The starting design is a nanobody (VHH) of 118 residues, modeled with all three of its CDR loops against the RQC P-site tRNA stabilizing factor from Synergistota. Every structure and binding outcome here is computed, and none has been measured.

Target sequence: MRLDRFLKLARIVKRRTVAQEMVDIGAVRVNGRGAKPSAAVKAGDLLEVAFPNRVLALRVLTEDEGSLKRGQPCFEVVEERRVDREEKPW

Starting nanobody: EVQLVESGGGLVQPGGSLRLSCAASGFLFIFFTMSWVRQAPGKGLEWIGRISQGGSTDYNPSLQSLVTISRDNSKNTLYLQMNSLRAEDTATYYCAREKFSTNEIDYWGQGTTVTVSS

Backbone model:
Amino acid sequence: MRLDRFLKLARIVKRRTVAQEMVDIGAVRVNGRGAKPSAAVKAGDLLEVAFPNRVLALRVLTEDEGSLKRGQPCFEVVEERRVDREEKPW
Amino acid sequence: EVQLVESGGGLVQPGGSLRLSCAASGFLFIFFTMSWVRQAPGKGLEWIGRISQGGSTDYNPSLQSLVTISRDNSKNTLYLQMNSLRAEDTATYYCAREKFSTNEIDYWGQGTTVTVSS
């Protein structure tokens, strides 16, 4: 599944266009690396998602579209850390 | 299509105050640290200060007592309040965006001119 679609269907980001822009600006890492919005996401992947004042680190449990649409658990939060007000997330 | 449009410049008397605005569009404003920079006629760029996405500010020490930077994320607008203006504050004032991951500026506004004169 595309990274931007996963972020939206998993309800990590409300709009797909926002998810796409977040990936494009470098606010999303897949397995410690920057990615394109079209990058494939699979179970076991580590995603790091930077919001304005925090970083969410999560493990992908499933990329199955049916499971995501039914609201099944699709990720596990590994860490959530606050970003220092004077520092950038990475 | 990133755009930064400054406004509020003009002629002001010495000792006066002025608030500049910068309208941001075409990007996720709340994700970015924003900066103000000025250039006096015939001089180089002078950094004024910055405001983080979370609202934390950092100022040029020589200007710290004269300026206040704020932002309204609901309006995608950056502000610069200037007080006790003097002739040496005559300059073009630029709104700027820092890159997401570094302190490097990647987009600039067109600037708004402030003239401090009797």

Residues are numbered sequentially along each chain, not by an antibody scheme. CDR1 lies against the target helix bearing E21, M22 and I25 and extends to target F51 and P52. CDR2 meets the target loops at P52, R85 and E86. CDR3 reaches from target I25, G26 and A27 to the target's tail, K88 to W90. Each candidate makes one replacement in the parent sequence, meaning the best nanobody so far.

## Candidate 1: F100->L

For binding to the target, F100->L is predicted to be strongly unfavorable. In CDR3, F100 rests against target I25, G26, A27, A50, P89 and W90, whereas leucine keeps only I25 and A27. Although still hydrophobic, it seems too small to span this patch.

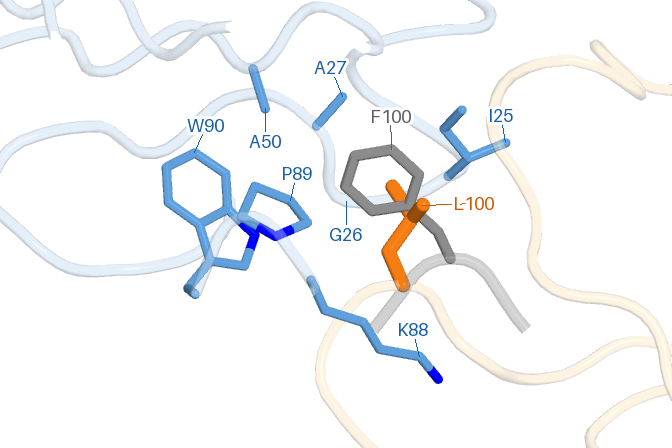
F100->L beside target I25, A27, P89 and W90, with the old side chain in gray, the new one in orange and target residues in blue. The close-ups each come from a single predicted structure, whose polar contacts are dashed; only those that persist from model to model count as bonds in the text.

## Candidate 2: F31->Y

What is modeled in this case is F31->Y, and it appears to impair binding. Either ring at this CDR1 position contacts target M22, I25, F51 and P52, so the contacts do not explain the loss. The added hydroxyl may be costly to bury among such nonpolar neighbors.

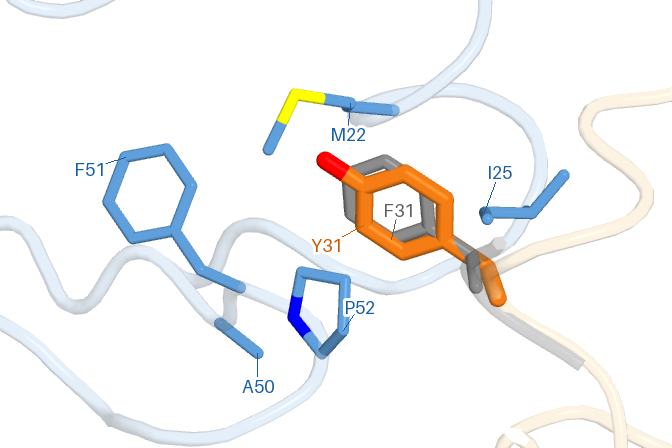
F31->Y with target M22, I25, F51 and P52.

## Candidate 3: L28->F

Once L28->F is in the sequence, affinity is expected to be lower. L28 in CDR1 leans on target E21 and hydrogen-bonds to it through the binder's backbone. Phenylalanine adds contact with target V18 but loses that bond, perhaps because the ring displaces the loop.

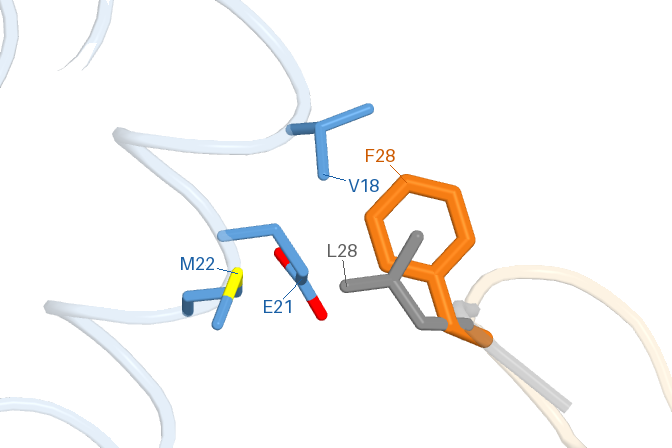
L28->F with target V18, E21 and M22.

## Candidate 4: L28->R

The prediction for L28->R is strongly unfavorable. Arginine could in principle pair with target E21, but leucine's packing and backbone bond give way to a complex that cannot be modeled reliably. A nearby opposite charge is apparently not enough to justify giving up a nonpolar side chain.

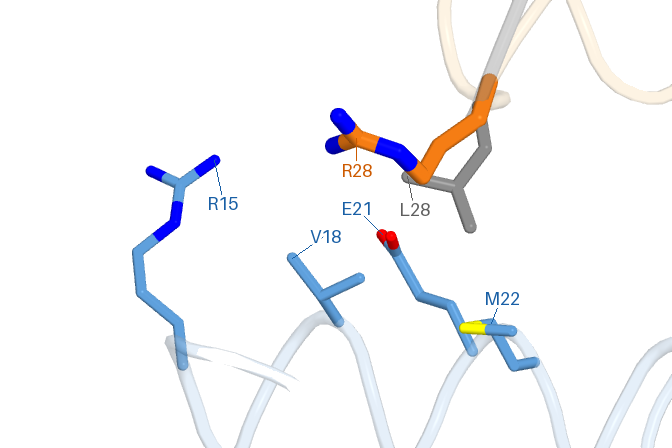
L28->R with target R15, V18, E21 and M22.

## Candidate 5: L28->D

Modeling L28->D suggests severely impaired binding. No dependable arrangement emerges, so the new contacts are unknown. Aspartate would remove leucine's hydrophobic surface and bring a negative charge toward target E21, either of which could hurt.

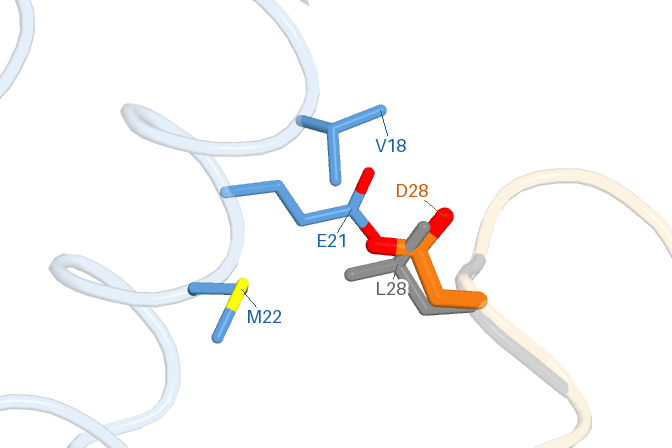
L28->D laid onto the parent's pose, near target V18, E21 and M22.

## Candidate 6: L28->Y

With L28->Y in place, predicted affinity is lower. Like phenylalanine, tyrosine touches target V18 and E21 but lacks leucine's backbone bond to E21. Rings seem better tolerated here than charges, yet the parent sequence keeps leucine.

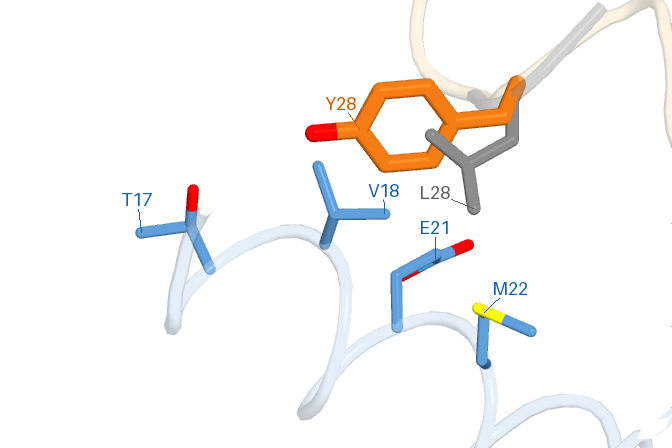
L28->Y with target T17, V18, E21 and M22.

## Candidate 7: S101->F

S101->F is computed to be unfavorable for binding. Serine at this CDR3 position only grazes target K88 and W90, while phenylalanine settles against target G26 and W90. The added packing brings no benefit, and the contacts do not show why.

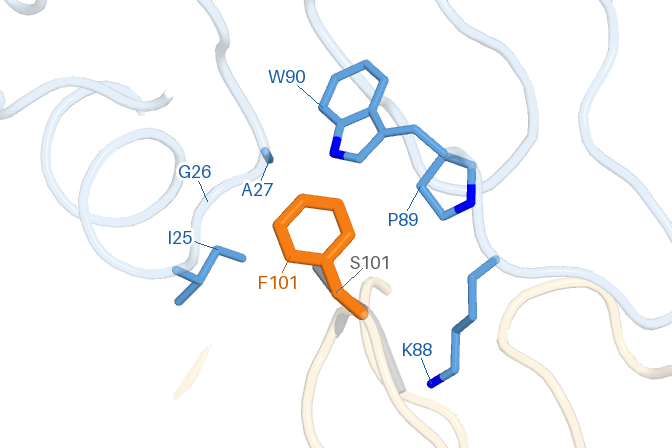
S101->F with target G26, K88 and W90.

## Candidate 8: S101->E

Here the modeled replacement is S101->E, and it appears to enhance binding. Where serine made only glancing contact, glutamate forms a salt bridge with target R29 and lies against target W90. Since phenylalanine also reaches W90, the charge pairing is the likelier source of the gain. E101 enters the parent sequence.

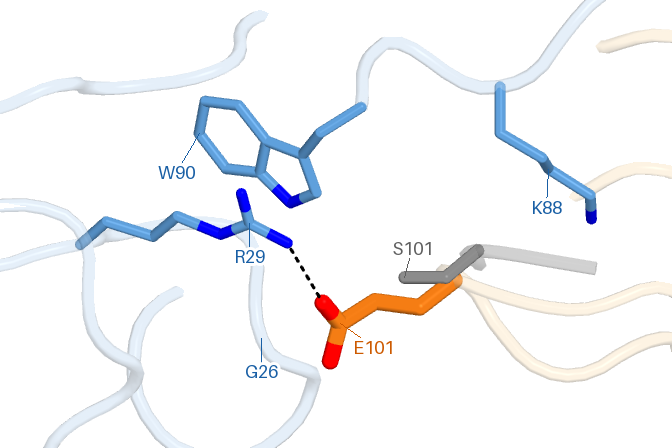
S101->E with target G26, R29, K88 and W90.

## Candidate 9: E98->D

Once E98->D is introduced, affinity is expected to be much lower. E98 in CDR3 forms a salt bridge with target K88, and with aspartate the binder can no longer be placed with confidence. The charge is the same, which suggests that the bridge needs glutamate's extra methylene for reach.

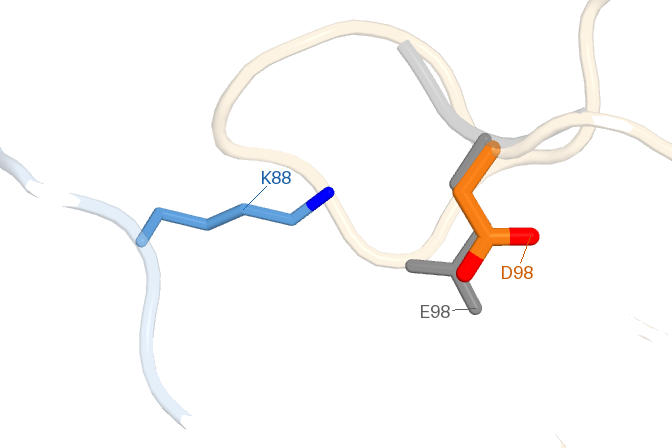
E98->D laid onto the parent's pose, near target K88.

## Candidate 10: L28->I

The computed effect of L28->I is strongly unfavorable. In the current parent sequence, L28 contacts target V18 and E21 and retains its backbone bond to E21. Isoleucine does the same, leaving the loss unexplained by contacts. Its branch closer to the backbone may fit the loop poorly.

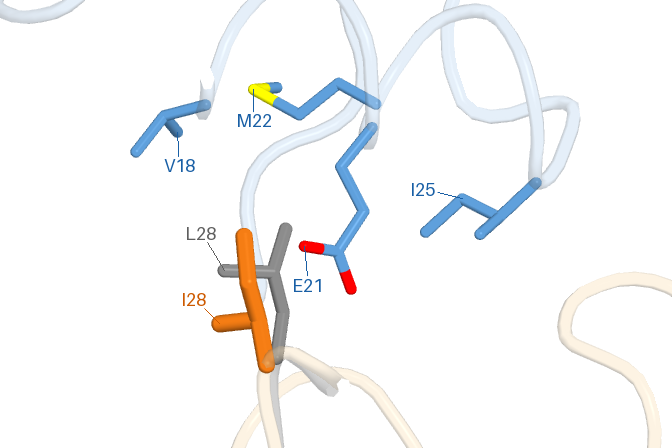
L28->I with target V18, E21, M22 and I25.

## Candidate 11: F31->Y

F31->Y is modeled again, now alongside binder E101, and it appears to impair binding severely. Both rings still meet target M22, I25, F51 and P52. A loss in both backgrounds supports the idea that this patch disfavors a hydroxyl, though the contacts do not account for the larger penalty.

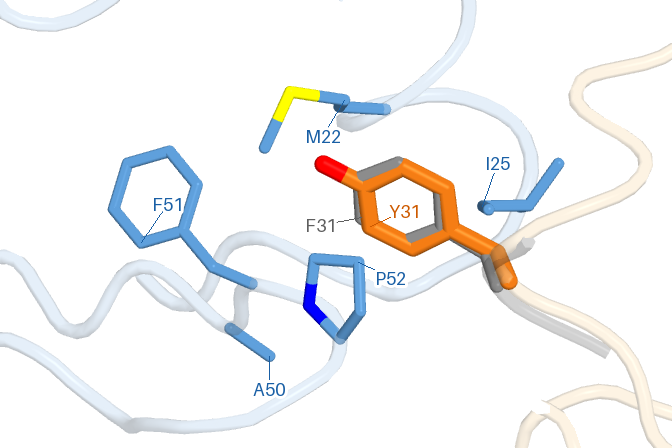
F31->Y with target M22, I25, A50, F51 and P52.

## Candidate 12: F100->Q

With F100->Q in the sequence, predicted affinity is far lower. The parent's ring covers target I25, G26, A27, A50 and P89, while the glutamine variant yields no trustworthy binding geometry. Together with the leucine result, this suggests a need for a side chain both broad and nonpolar.

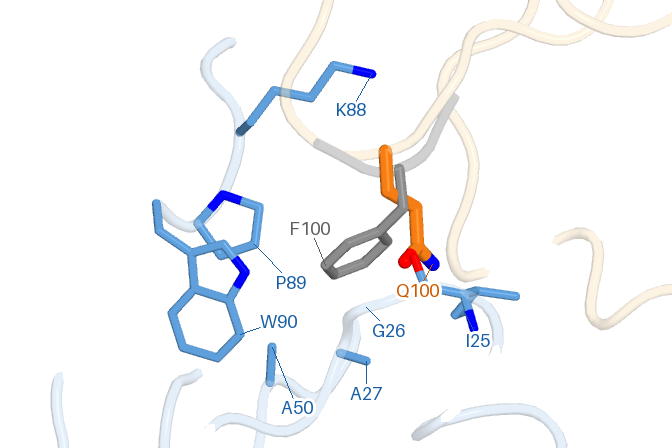
F100->Q laid onto the parent's pose, near target I25, G26, A27, A50 and P89.

## Candidate 13: I30->S

For binding to the target, I30->S is predicted to be favorable. Isoleucine in CDR1 presses on target P52, which serine hardly reaches, but binder Q53 gains a hydrogen bond to the backbone of target E87. A smaller residue may let the neighboring CDR2 settle more closely. S30 joins E101 in the parent sequence.

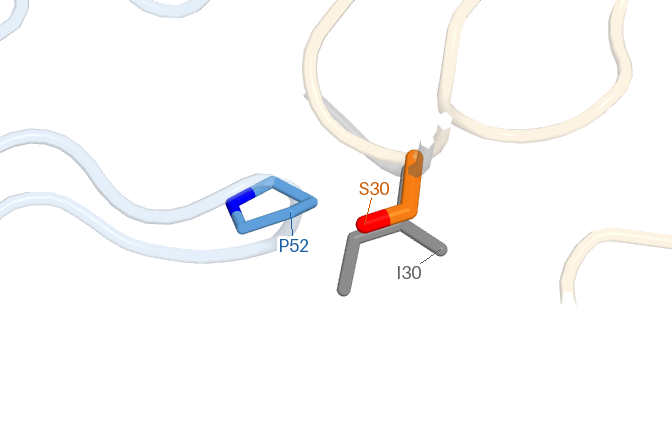
I30->S with target P52.

## Candidate 14: G54->Y

What is modeled next is G54->Y, and it appears to weaken binding greatly. G54 in CDR2 bonds through its backbone to target R85. Tyrosine lies along target V83, D84 and R85 and bonds to the target backbone at D84, R85 and E86. However, binder Q53 loses its bond to target E87, binder G55 its backbone bond to target R85, and binder S56 its contact with target E86. The ring seems to gain its place at its neighbors' expense.

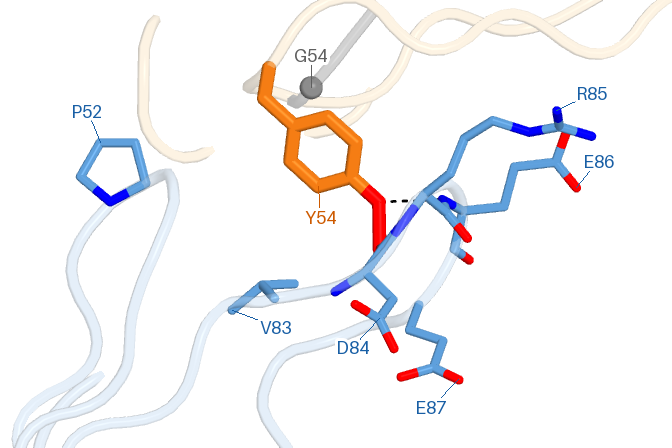
G54->Y with target V83, D84, R85, E86 and E87.

## Candidate 15: T102->S

Once T102->S is made, affinity is expected to be about unchanged. Both residues bond to target K88 through the CDR3 backbone, so threonine's methyl group probably matters little. Binder E101 gains a hydrogen bond to target W90 without clear benefit, and the parent sequence keeps T102.

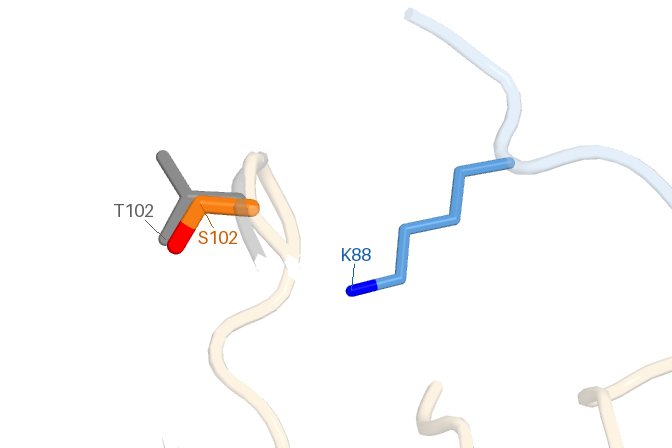
T102->S with target K88.

## Candidate 16: S52->G

The prediction for S52->G is unfavorable. S52 in CDR2 hydrogen-bonds to the backbone of target R85, whereas glycine makes no lasting contact. Binder Q53 and G54 also lose their respective bonds to target E87 and R85, and binder L28 loses contact with target V18. The serine may therefore help hold the wider interface in register.

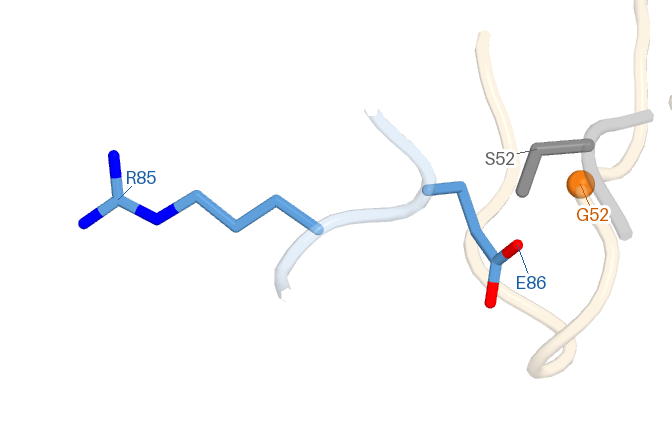
S52->G with target R85 and E86.

## Candidate 17: T33->E

Modeling T33->E points to sharply impaired binding. T33 in CDR1 only brushes target K88. Glutamate forms a salt bridge with that lysine, and the like-charge approach of binder R50 to it disappears. But the new carboxylate sits near target E86, and binder Q53 loses its bonds to the target backbone at P52 and E87. Repulsion and lost bonds plausibly outweigh the bridge.

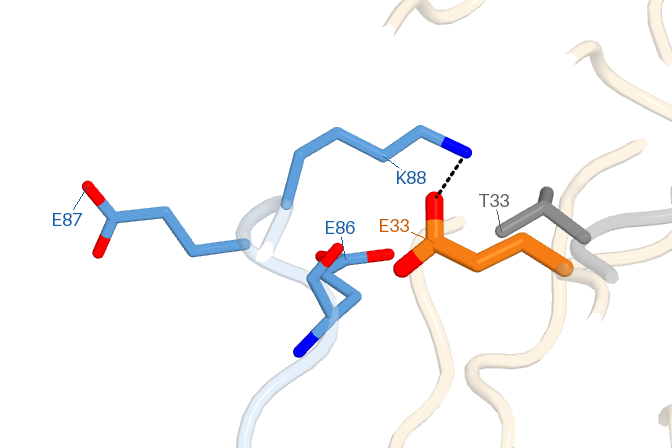
T33->E with target E86, E87 and K88.

## Candidate 18: G54->L

With G54->L in the sequence, predicted affinity is higher. Leucine keeps glycine's backbone bond to target R85 and nestles among target P52, N53, V83 and R85. Binder G55 loses its backbone bond to R85, but the contacts of binder Q53 and S56 that tyrosine disrupted survive. Leucine seems to fill the space with less disturbance, and it is carried forward.

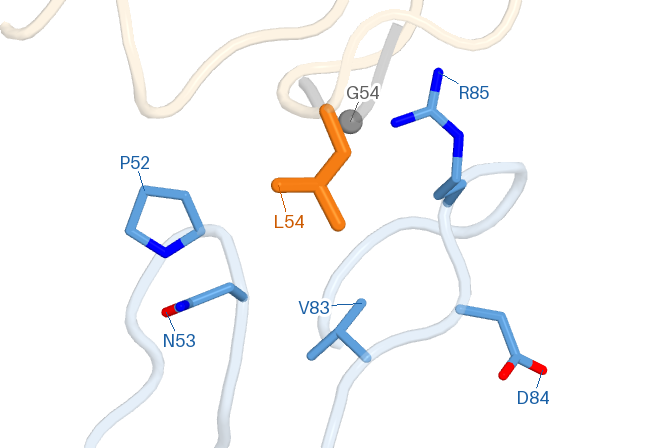
G54->L with target P52, N53, V83 and R85.

## The resulting design

The best design in the series is S101->E + I30->S + G54->L. It is predicted to bind far better than the start, and its interface is modeled with confidence.

Final nanobody: EVQLVESGGGLVQPGGSLRLSCAASGFLFSFFTMSWVRQAPGKGLEWIGRISQLGSTDYNPSLQSLVTISRDNSKNTLYLQMNSLRAEDTATYYCAREKFETNEIDYWGQGTTVTVSS

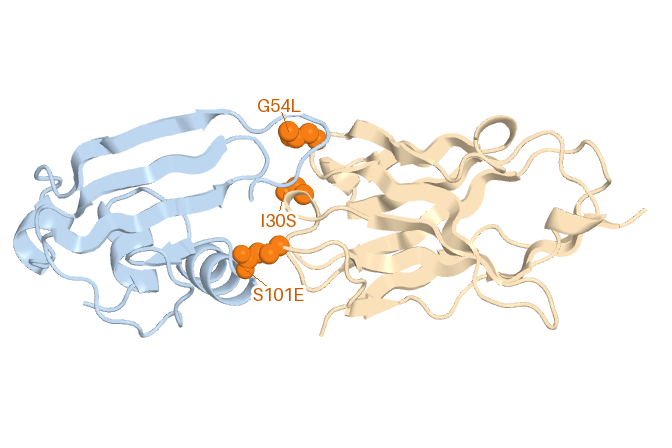
The final complex, with the target in pale blue, the binder in pale orange and the side chains that differ from the start as orange spheres.

## What this target wants from a binder

The predictions favor a nonpolar center, with phenylalanine at binder positions 31 and 100 covering the surfaces around target I25, and leucine at binder position 28 against target V18 and E21. Around this center they favor glutamate at binder positions 98 and 101, paired with target K88 and R29 respectively. In CDR2 they favor serine at 52 to bond with the target backbone and leucine at 54 to fill the space between target loops, with the bonds of binder Q53 left intact. Binder position 30 does better with serine than isoleucine, while 102, which bonds through its backbone, accepts threonine or serine.

On the binder, the predictions argue against a smaller or polar residue at 100, a hydroxyl on the ring at 31, a shorter acid at 98 and glycine at 52. They also disfavor charges, rings or isoleucine at 28, bulky rings at 54 and 101, and an acid at 33 beside target E86. A new contact is most promising when it preserves most of the interactions around it.